# Side-chain swaps in a nanobody against an Arm DNA-binding domain

The surface covered by this nanobody comprised one face of a helix and a neighbouring strand and loop, with acidic side chains at one end and aromatic ones at the other. It belonged to an Arm DNA-binding domain-containing protein from Chitinophagaceae, of which the sequence below may be a single domain.

Target: MSLPIKLICRKNRVHADGTCSVFVQYCCNENQKPLFGTDVKISPIYWDSGSRCISERLPANHGDYNELNDELRACLKFIQWLYYGCFGLQLR

Starting nanobody: QVQLQESGGGLVQAGGSLRLSCAASGSVSSISAMGWYRQAPGKLRELVAAILFRNRTIYADSVKGRFTISRDNAKNTVYLQMNSLKAEDTAVYYCNAIARRGGDTDMYWGQGTQVTVSS

This is the structural model for those sequences.
């Protein structure tokens, strides 16, 4: 079973500047899907929903897509480890 | 390889202070986040503090207000200032980093430094 932790861009909550916020979503159950804010904001047209990352088409004046994707992966890894690593290490 | 070296641990009386340091070295493309975890005998390893991009800090409730995390990006070093220490803070403290190496993003750990708080 794949881990229920993923990056999402909230495309239905676009800010005044045309960007949306990116979150790490963890699904505890069907009714509890807490979000951890990454503090990354991106125009939804540069979010690749299939690969769940920022497209290389991001213009340079919007940010460096490699650095931003590194931030997103770090947030994802941080939450994955808190959820599975701490509990898993102790239960083993 | 990313190597993390902790320092600054030791024995201190309750109410005292310690400052932990952790320097990252080795072959890294970037270090995205750094933090401190601790583990006392018979207990789960728990987050103490982390510092993410743009100086976003996260603290465990049990240390908030007493501990301060900071980092020096030029030195790839993270610090933990521990004030008003209590016996319950006794643990091995581990430095942690999230870093990119060879296209992968992974989590790296130091060997740990003992902090002992005596009454």
């Amino acid at each position: 079973m794949s881990l229920p932790i993923k990056l999402i861009c909230r495309k239905n909550r676009v800010h005044a500047d045309g960007t949306c916020s990116v979150f790490v979503q963890y699904c505890c159950n069907e009714n509890q899907k807490p979000l951890f804010g990454t503090d990354v904001k991106i125009s939804p047209i540069y979010w690749d929903s299939g690969s769940r990352c920022i497209s290389e088409r991001l213009p340079a004046n919007h940010g460096d897509y490699n650095e931003l994707n590194d931030e997103l992966r770090a947030c994802l890894k941080f939450i994955q480890w808190l959820y599975y690593g701490c509990f898993g290490l102790q239960l083993r | 390889q990313v190597q993390l070296q902790e320092s600054g641990g030791g024995l201190v009386q309750a109410g005292g202070s310690l400052r932990l340091s952790c320097a990252a070295s080795g072959s890294v493309s970037s270090i995205s986040a750094m933090g401190w975890y601790r583990q006392a005998p018979g207990k789960l390893r728990e987050l103490v503090a982390a510092i993410l991009f743009r100086n976003r800090t996260i603290y465990a409730d049990s240390v908030k207000g007493r501990f301060t995390i900071s980092r020096d990006n030029a030195k790839n070093t993270v610090y933990l200032q521990m004030n008003s220490l209590k016996a319950e803070d006794t643990a091995v403290y581990y430095c942690n980093a999230i870093a990119r190496r060879g296209g992968d993003t992974d989590m790296y750990w130091g060997q740990g430094t003992q902090v002992t708080v005596s009454s």

All structures and effects described here came from computation, and none was measured in an experiment. Residues are numbered sequentially along each chain, not by an antibody scheme. Each step made one swap in the working design, the best nanobody up to that point, and was judged against it.

Step 1. Phe53Pro was made in CDR2, where the phenylalanine lay against Glu71 of the target helix. The variant ranked far lower, and the calculation could not place it reliably on the target. Proline removes the aromatic ring and restricts the backbone, and this version of the nanobody may have been unable to absorb those changes.

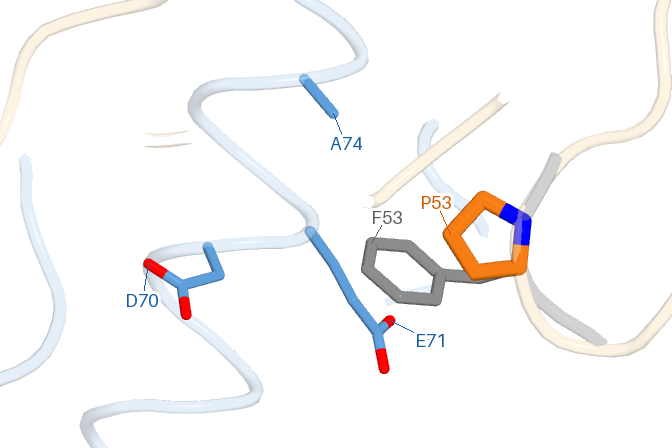
Phe53Pro overlaid on the earlier pose near target Asp70, Glu71 and Ala74, with the old side chain gray, the new one orange and target residues blue. Only one of the repeated predictions is pictured each time, with dashes for its possible hydrogen bonds; only those that persist from model to model count as bonds in the text.

Step 2. Thr105Pro altered a CDR3 residue that only grazed the target's Arg73, Ala74 and Lys77. The ranking was essentially unchanged, and Thr105 stayed. The proline rested on Arg73. Elsewhere, binder Arg54 lost its hydrogen bond to the backbone of target Asp39, while binder Arg100 no longer sat near the like charge of Arg73. These gains and losses may have cancelled.

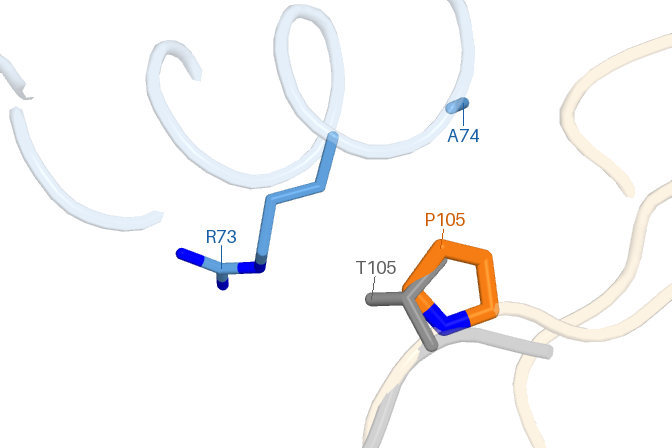
Thr105Pro with target Arg73 and Ala74.

Step 3. Ile98Met changed a CDR3 side chain that sat against Ala74, Lys77 and Phe78 on the target helix. Predicted affinity decreased sharply. No dependable binding pose emerged. Methionine is also hydrophobic, but it is longer and more flexible, so the site probably favored the compact, branched shape of isoleucine.

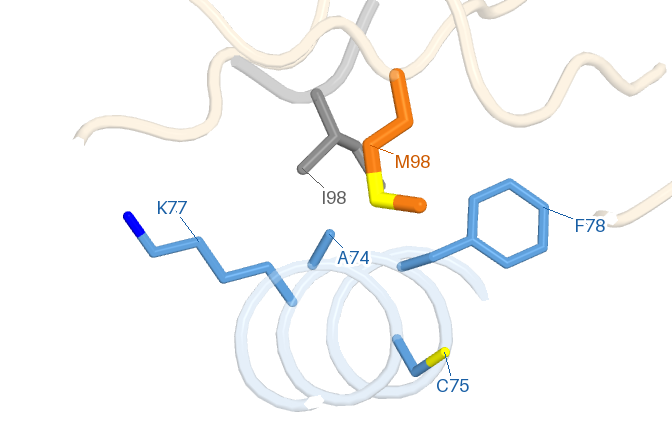
Ile98Met with target Ala74, Cys75, Lys77 and Phe78.

Step 4. Met107Val shortened a CDR3 residue that leaned on the target's Trp81. The calculation had no clear preference, and Met107 was retained. Valine still reached Trp81 and also touched Lys77, while binder Leu52 gained contact with target Phe78. Either nonpolar side chain seemed able to cover this part of the tryptophan.

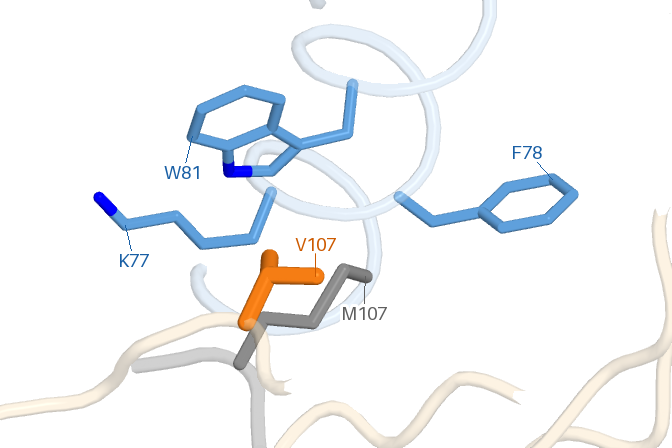
Met107Val with target Lys77, Phe78 and Trp81.

Step 5. Phe53Tyr added a hydroxyl to the CDR2 ring lying against target Glu71. This variant was a much poorer predicted binder, with no well-defined position on the target. The hydroxyl may have been hard to accommodate, although without a trustworthy complex the cause remained open.

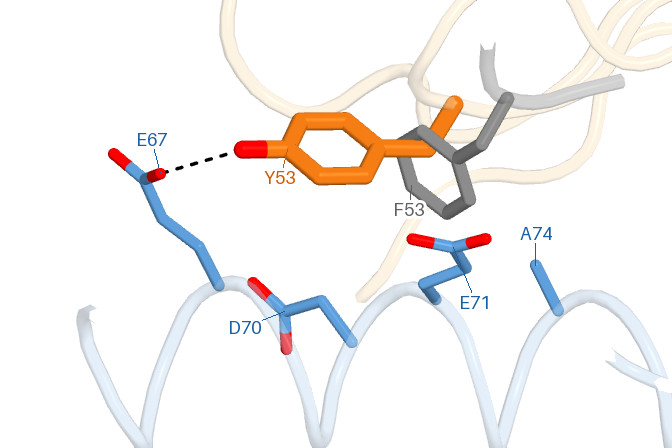
Phe53Tyr with target Glu67, Asp70, Glu71 and Ala74.

Step 6. Arg56Lys exchanged one positive side chain for another in CDR2. The arginine lay against the target's Phe36 and Asp39, formed a salt bridge with Asp39 and hydrogen-bonded to the backbone of Gly37. The swap was strongly disfavored by the calculation, which found no secure pose. Charge alone was evidently insufficient: arginine's flat guanidinium group can donate hydrogen bonds in several directions, which lysine's amine probably could not reproduce.

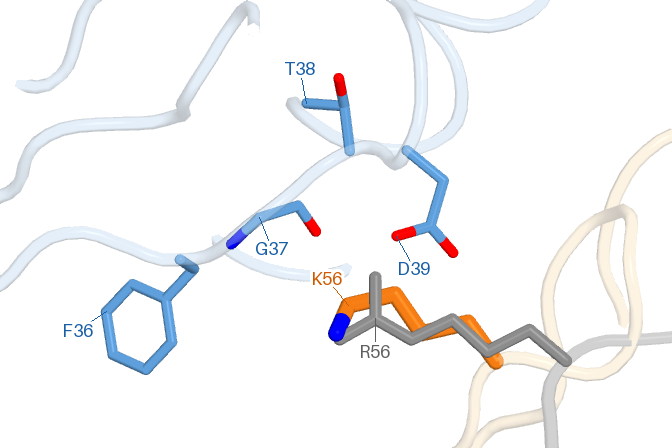
Arg56Lys with target Phe36, Gly37, Thr38 and Asp39.

Step 7. Ala33Glu put a negative charge at a CDR1 position that had no consistent contact with the target. It ranked far worse, and its placement was uncertain. A larger, acidic side chain may have crowded the interface or been repelled by the target's nearby Glu71.

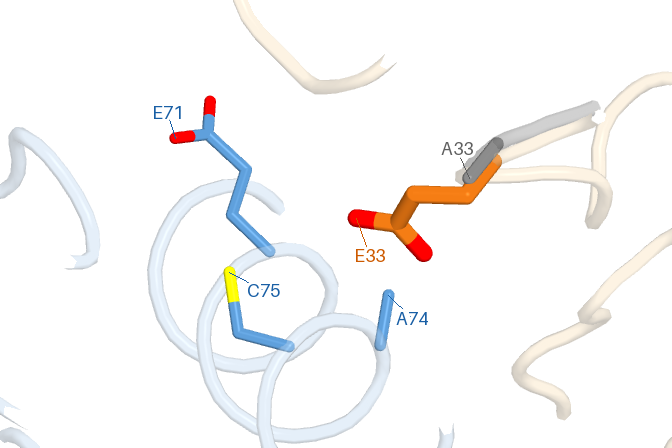
Ala33Glu overlaid on the earlier pose near target Glu71, Ala74 and Cys75.

Step 8. Phe53His set a smaller, more polar ring in place of the one touching target Glu71. Predicted affinity fell steeply, and no convincing complex was obtained. As with tyrosine, keeping an aromatic ring was not enough in this working design.

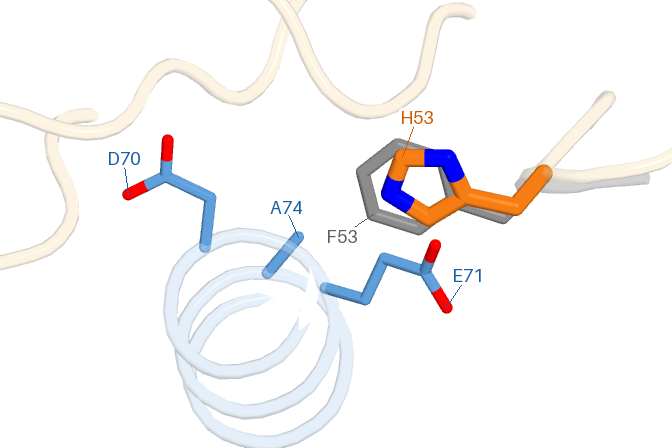
Phe53His overlaid on the earlier pose near target Asp70, Glu71 and Ala74.

Step 9. Ile58Thr replaced a CDR2 residue nestled against the target's Phe36 and Phe78. The result was a far poorer predicted binder that lacked a reliable pose. Threonine keeps the branching of isoleucine but is shorter and carries a hydroxyl, which probably made it a poor cover for these nonpolar rings.

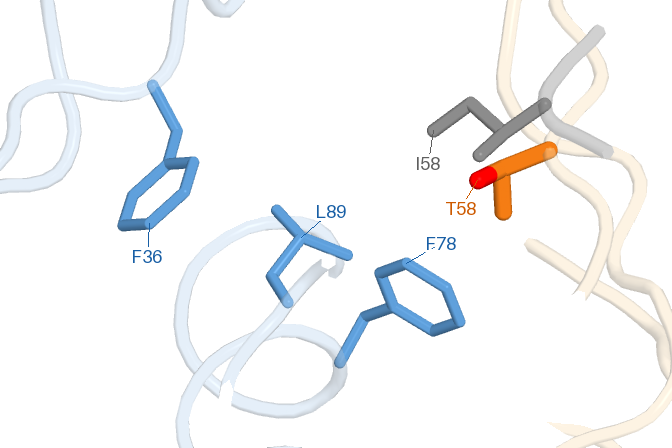
Ile58Thr with target Phe36, Phe78 and Leu89.

Step 10. Ser30Ala removed a hydroxyl from CDR1, at a position with no lasting target contact. The variant ranked much lower and could not be placed with confidence. The contacts did not explain this result.

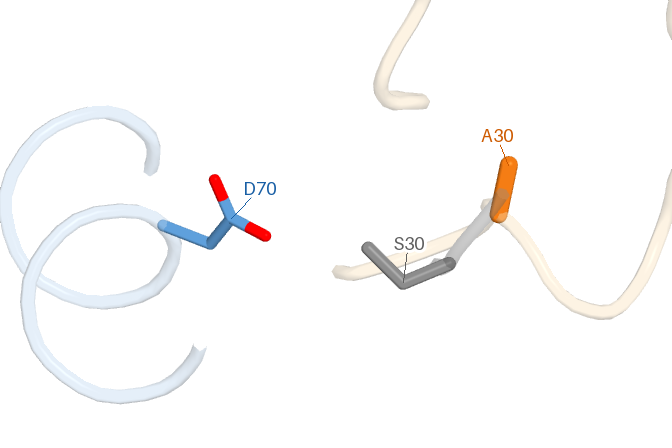
Ser30Ala with target Asp70.

Step 11. Gly103Asp added an acidic side chain in CDR3, where the glycine made no steady contact with the target. The variant ranked higher and became the working design. Asp103 made no steady contact either, but binder Thr105 now lay against target Lys77 and formed a backbone hydrogen bond to it. Binder Arg54 lost its hydrogen bond to the target's Asp39 backbone. The benefit was probably indirect, perhaps because replacing a flexible glycine settled the loop against the helix.

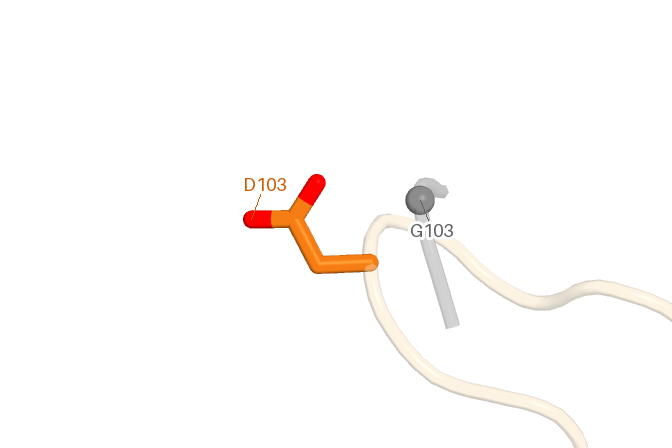
Gly103Asp, with no target residue close enough to be drawn.

Step 12. Ile98Phe placed an aromatic ring where isoleucine met the target's Ala74, Lys77 and Phe78. The calculation disfavored it heavily and gave no dependable pose. The ring was probably too bulky for the space against the helix, consistent with the shape preference suggested by methionine.

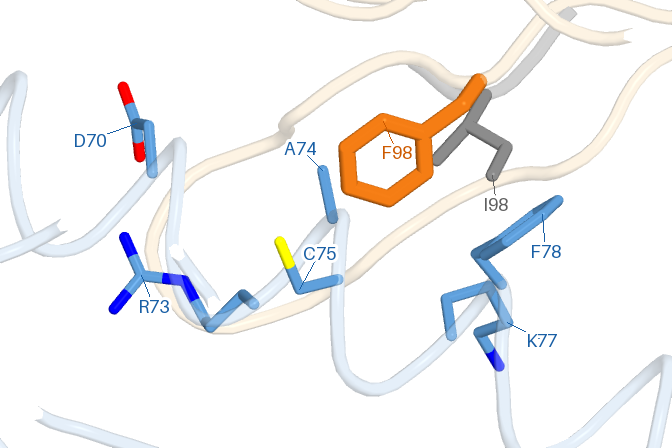
Ile98Phe overlaid on the earlier pose near target Ala74, Lys77, Phe78 and their neighbours.

Step 13. Phe53Ile put a branched aliphatic side chain in place of the phenylalanine, which now touched target Cys75 as well as Glu71. The variant ranked far worse, with no settled position on the target. Nonpolar character alone apparently did not satisfy this position.

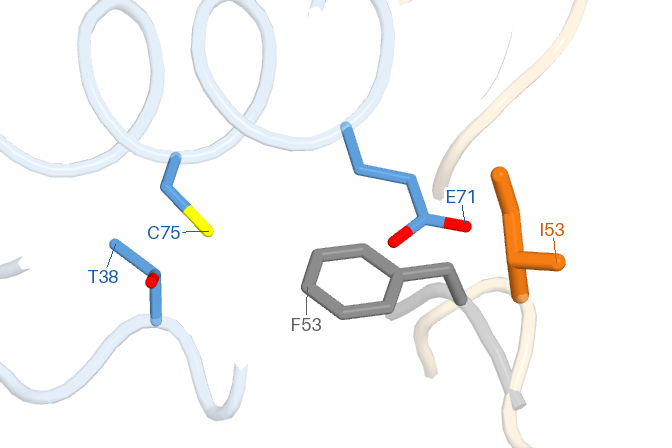
Phe53Ile overlaid on the earlier pose near target Thr38, Glu71 and Cys75.

Step 14. Ile98Gln brought a polar amide to the CDR3 position facing target Ala74, Lys77 and Phe78. Predicted affinity decreased greatly, and the pose was again unreliable. An amide would probably find few hydrogen-bond partners on this largely nonpolar patch. Longer, bulkier and more polar replacements had now all ranked below isoleucine.

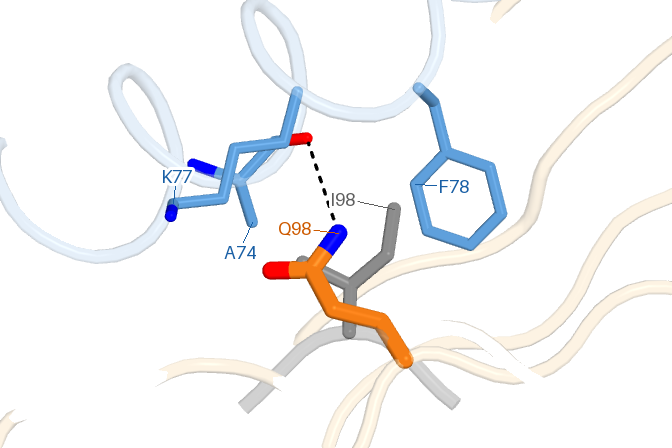
Ile98Gln with target Ala74, Lys77 and Phe78.

Step 15. Ser32Lys lengthened a CDR1 residue that only brushed the target's Asp70 and Ala74. This variant was a better predicted binder and was carried forward, together with Asp103. Lys32 formed salt bridges with target Glu67 and Asp70 and lay along Asp70 and Ala74, while binder Leu52 picked up contact with target Phe36. The likely reason was that lysine supplied both the reach and the positive charge to engage the acidic end of the helix.

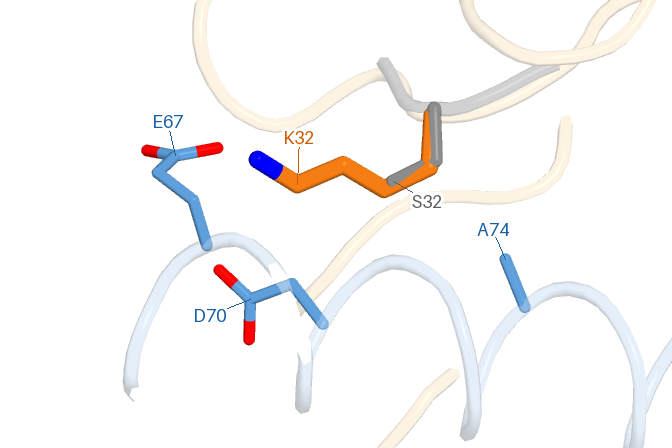
Ser32Lys with target Glu67, Asp70 and Ala74.

Step 16. Phe53Pro was made again, now in a nanobody carrying Lys32 and Asp103, where the phenylalanine touched target Glu71 and Cys75. Predicted affinity increased, and the proline joined the working design. Pro53 kept the contact with Glu71 but not with Cys75. Its neighbours moved in, with Leu52 reaching target Phe78 and Arg54 lying against target Asp39 and Glu71. Proline may have shaped CDR2 for a closer fit once the other loops were better anchored. The contrast with step 1 showed that a swap's effect could depend on the rest of the sequence, though it did not reveal whether Lys32, Asp103 or both were responsible.

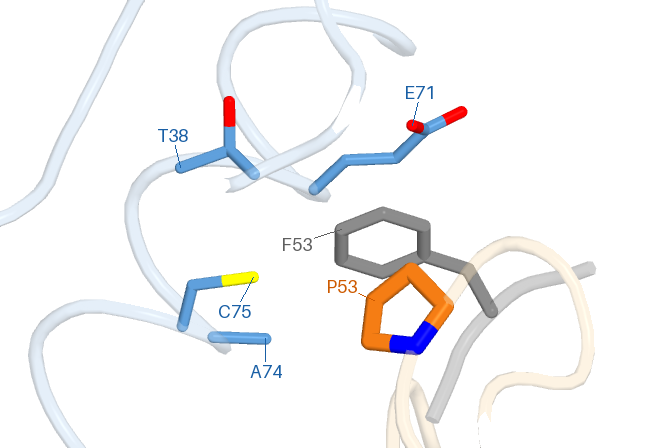
Phe53Pro with target Thr38, Glu71, Ala74 and Cys75.

Step 17. Val28Thr exchanged a methyl group for a hydroxyl at a CDR1 position with no regular target contact. The variant ranked far lower and had no trustworthy pose. No interface contact accounted for this, although a change in the loop's own packing was possible.

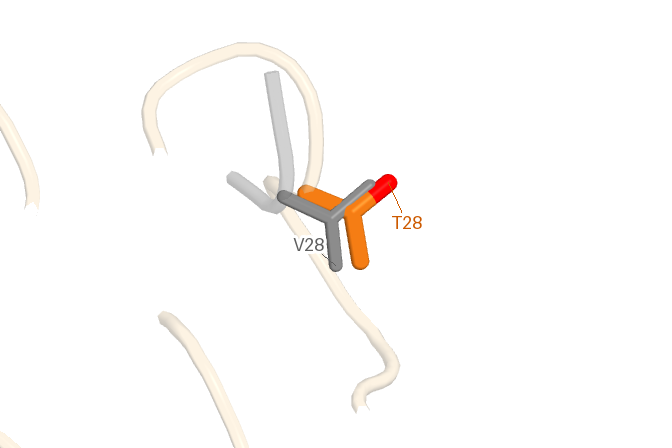
Val28Thr, with no target residue near enough to be shown.

Step 18. Asp106Glu extended an acidic CDR3 side chain that made no consistent target contact. Predicted affinity stayed about level, and Asp106 was kept. The glutamate did not engage the target either, so the extra length presumably mattered little.

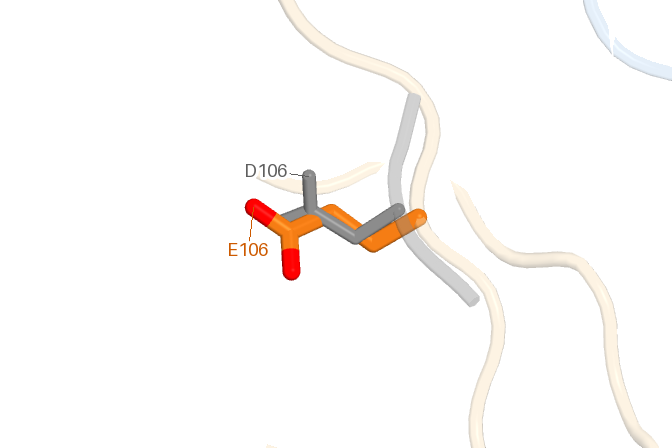
Asp106Glu, with no target residue within drawing range.

Step 19. Leu52Ile moved the branch point of a CDR2 side chain resting on the target's Phe36 and Phe78. The two versions ranked about equally, and Leu52 remained. Isoleucine touched the same rings. Binder Arg56 gained contact with target Thr38, while binder Arg54 no longer packed against target Glu71. Either isomer appeared to suit this aromatic patch.

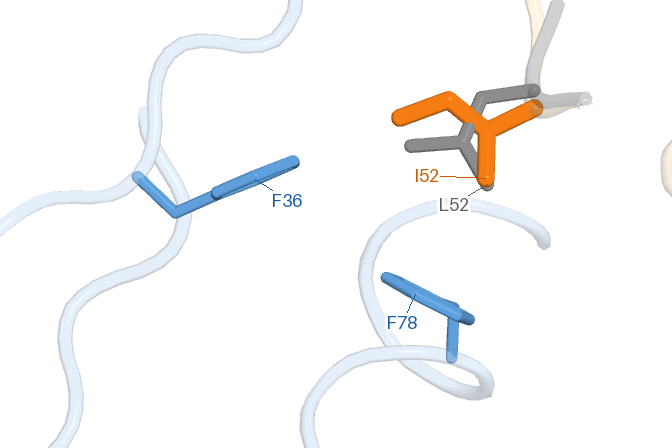
Leu52Ile with target Phe36 and Phe78.

The best design overall was the one from step 16, which combined Ser32Lys, Phe53Pro and Gly103Asp. It ranked far better than the starting nanobody, and its interface was predicted with moderate confidence.

Final nanobody: QVQLQESGGGLVQAGGSLRLSCAASGSVSSIKAMGWYRQAPGKLRELVAAILPRNRTIYADSVKGRFTISRDNAKNTVYLQMNSLKAEDTAVYYCNAIARRGDDTDMYWGQGTQVTVSS

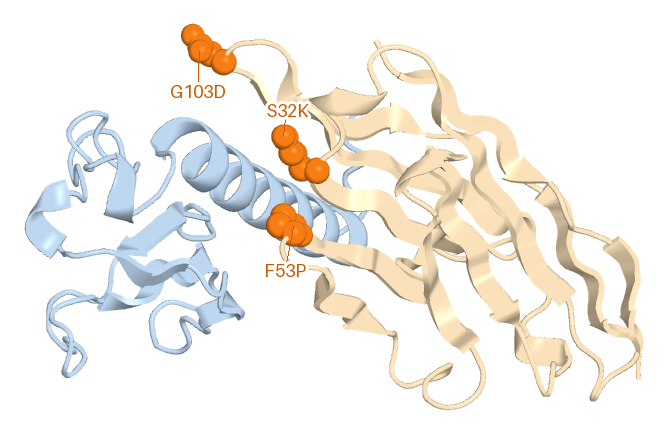
The final complex, with the target pale blue, the nanobody pale orange and the side chains that differ from the start as orange spheres.

On this target, the predictions favored positive side chains facing the acidic residues. Binder Lys32 paired with target Glu67 and Asp70, Arg100 with Asp70, Arg54 with Glu71, and Arg56 with Asp39. Arg54 and Arg56 also hydrogen-bonded to the target backbone in the final model, and at position 56 arginine was strongly preferred to lysine.

The aromatic part of the surface called for nonpolar side chains. Binder Ile98 covered target Ala74, Lys77 and Phe78, Leu52 and Ile58 met Phe36, and Leu47, Ala50 and Leu52 met Phe78. Binder Tyr37, Met107 and Trp109 surrounded target Trp81. The calculation accepted isoleucine at 52 and valine at 107, and it favored two swaps that may have acted through loop shape: Asp103 and, with Lys32 and Asp103 already present, Pro53.

The predictions argued against replacing the binder's Ile98, putting a polar residue at 58 or an acid at 33, and using tyrosine, histidine or isoleucine at 53 in the backgrounds tried. They also favored keeping Val28 and Ser30, even though neither made steady contact with the target.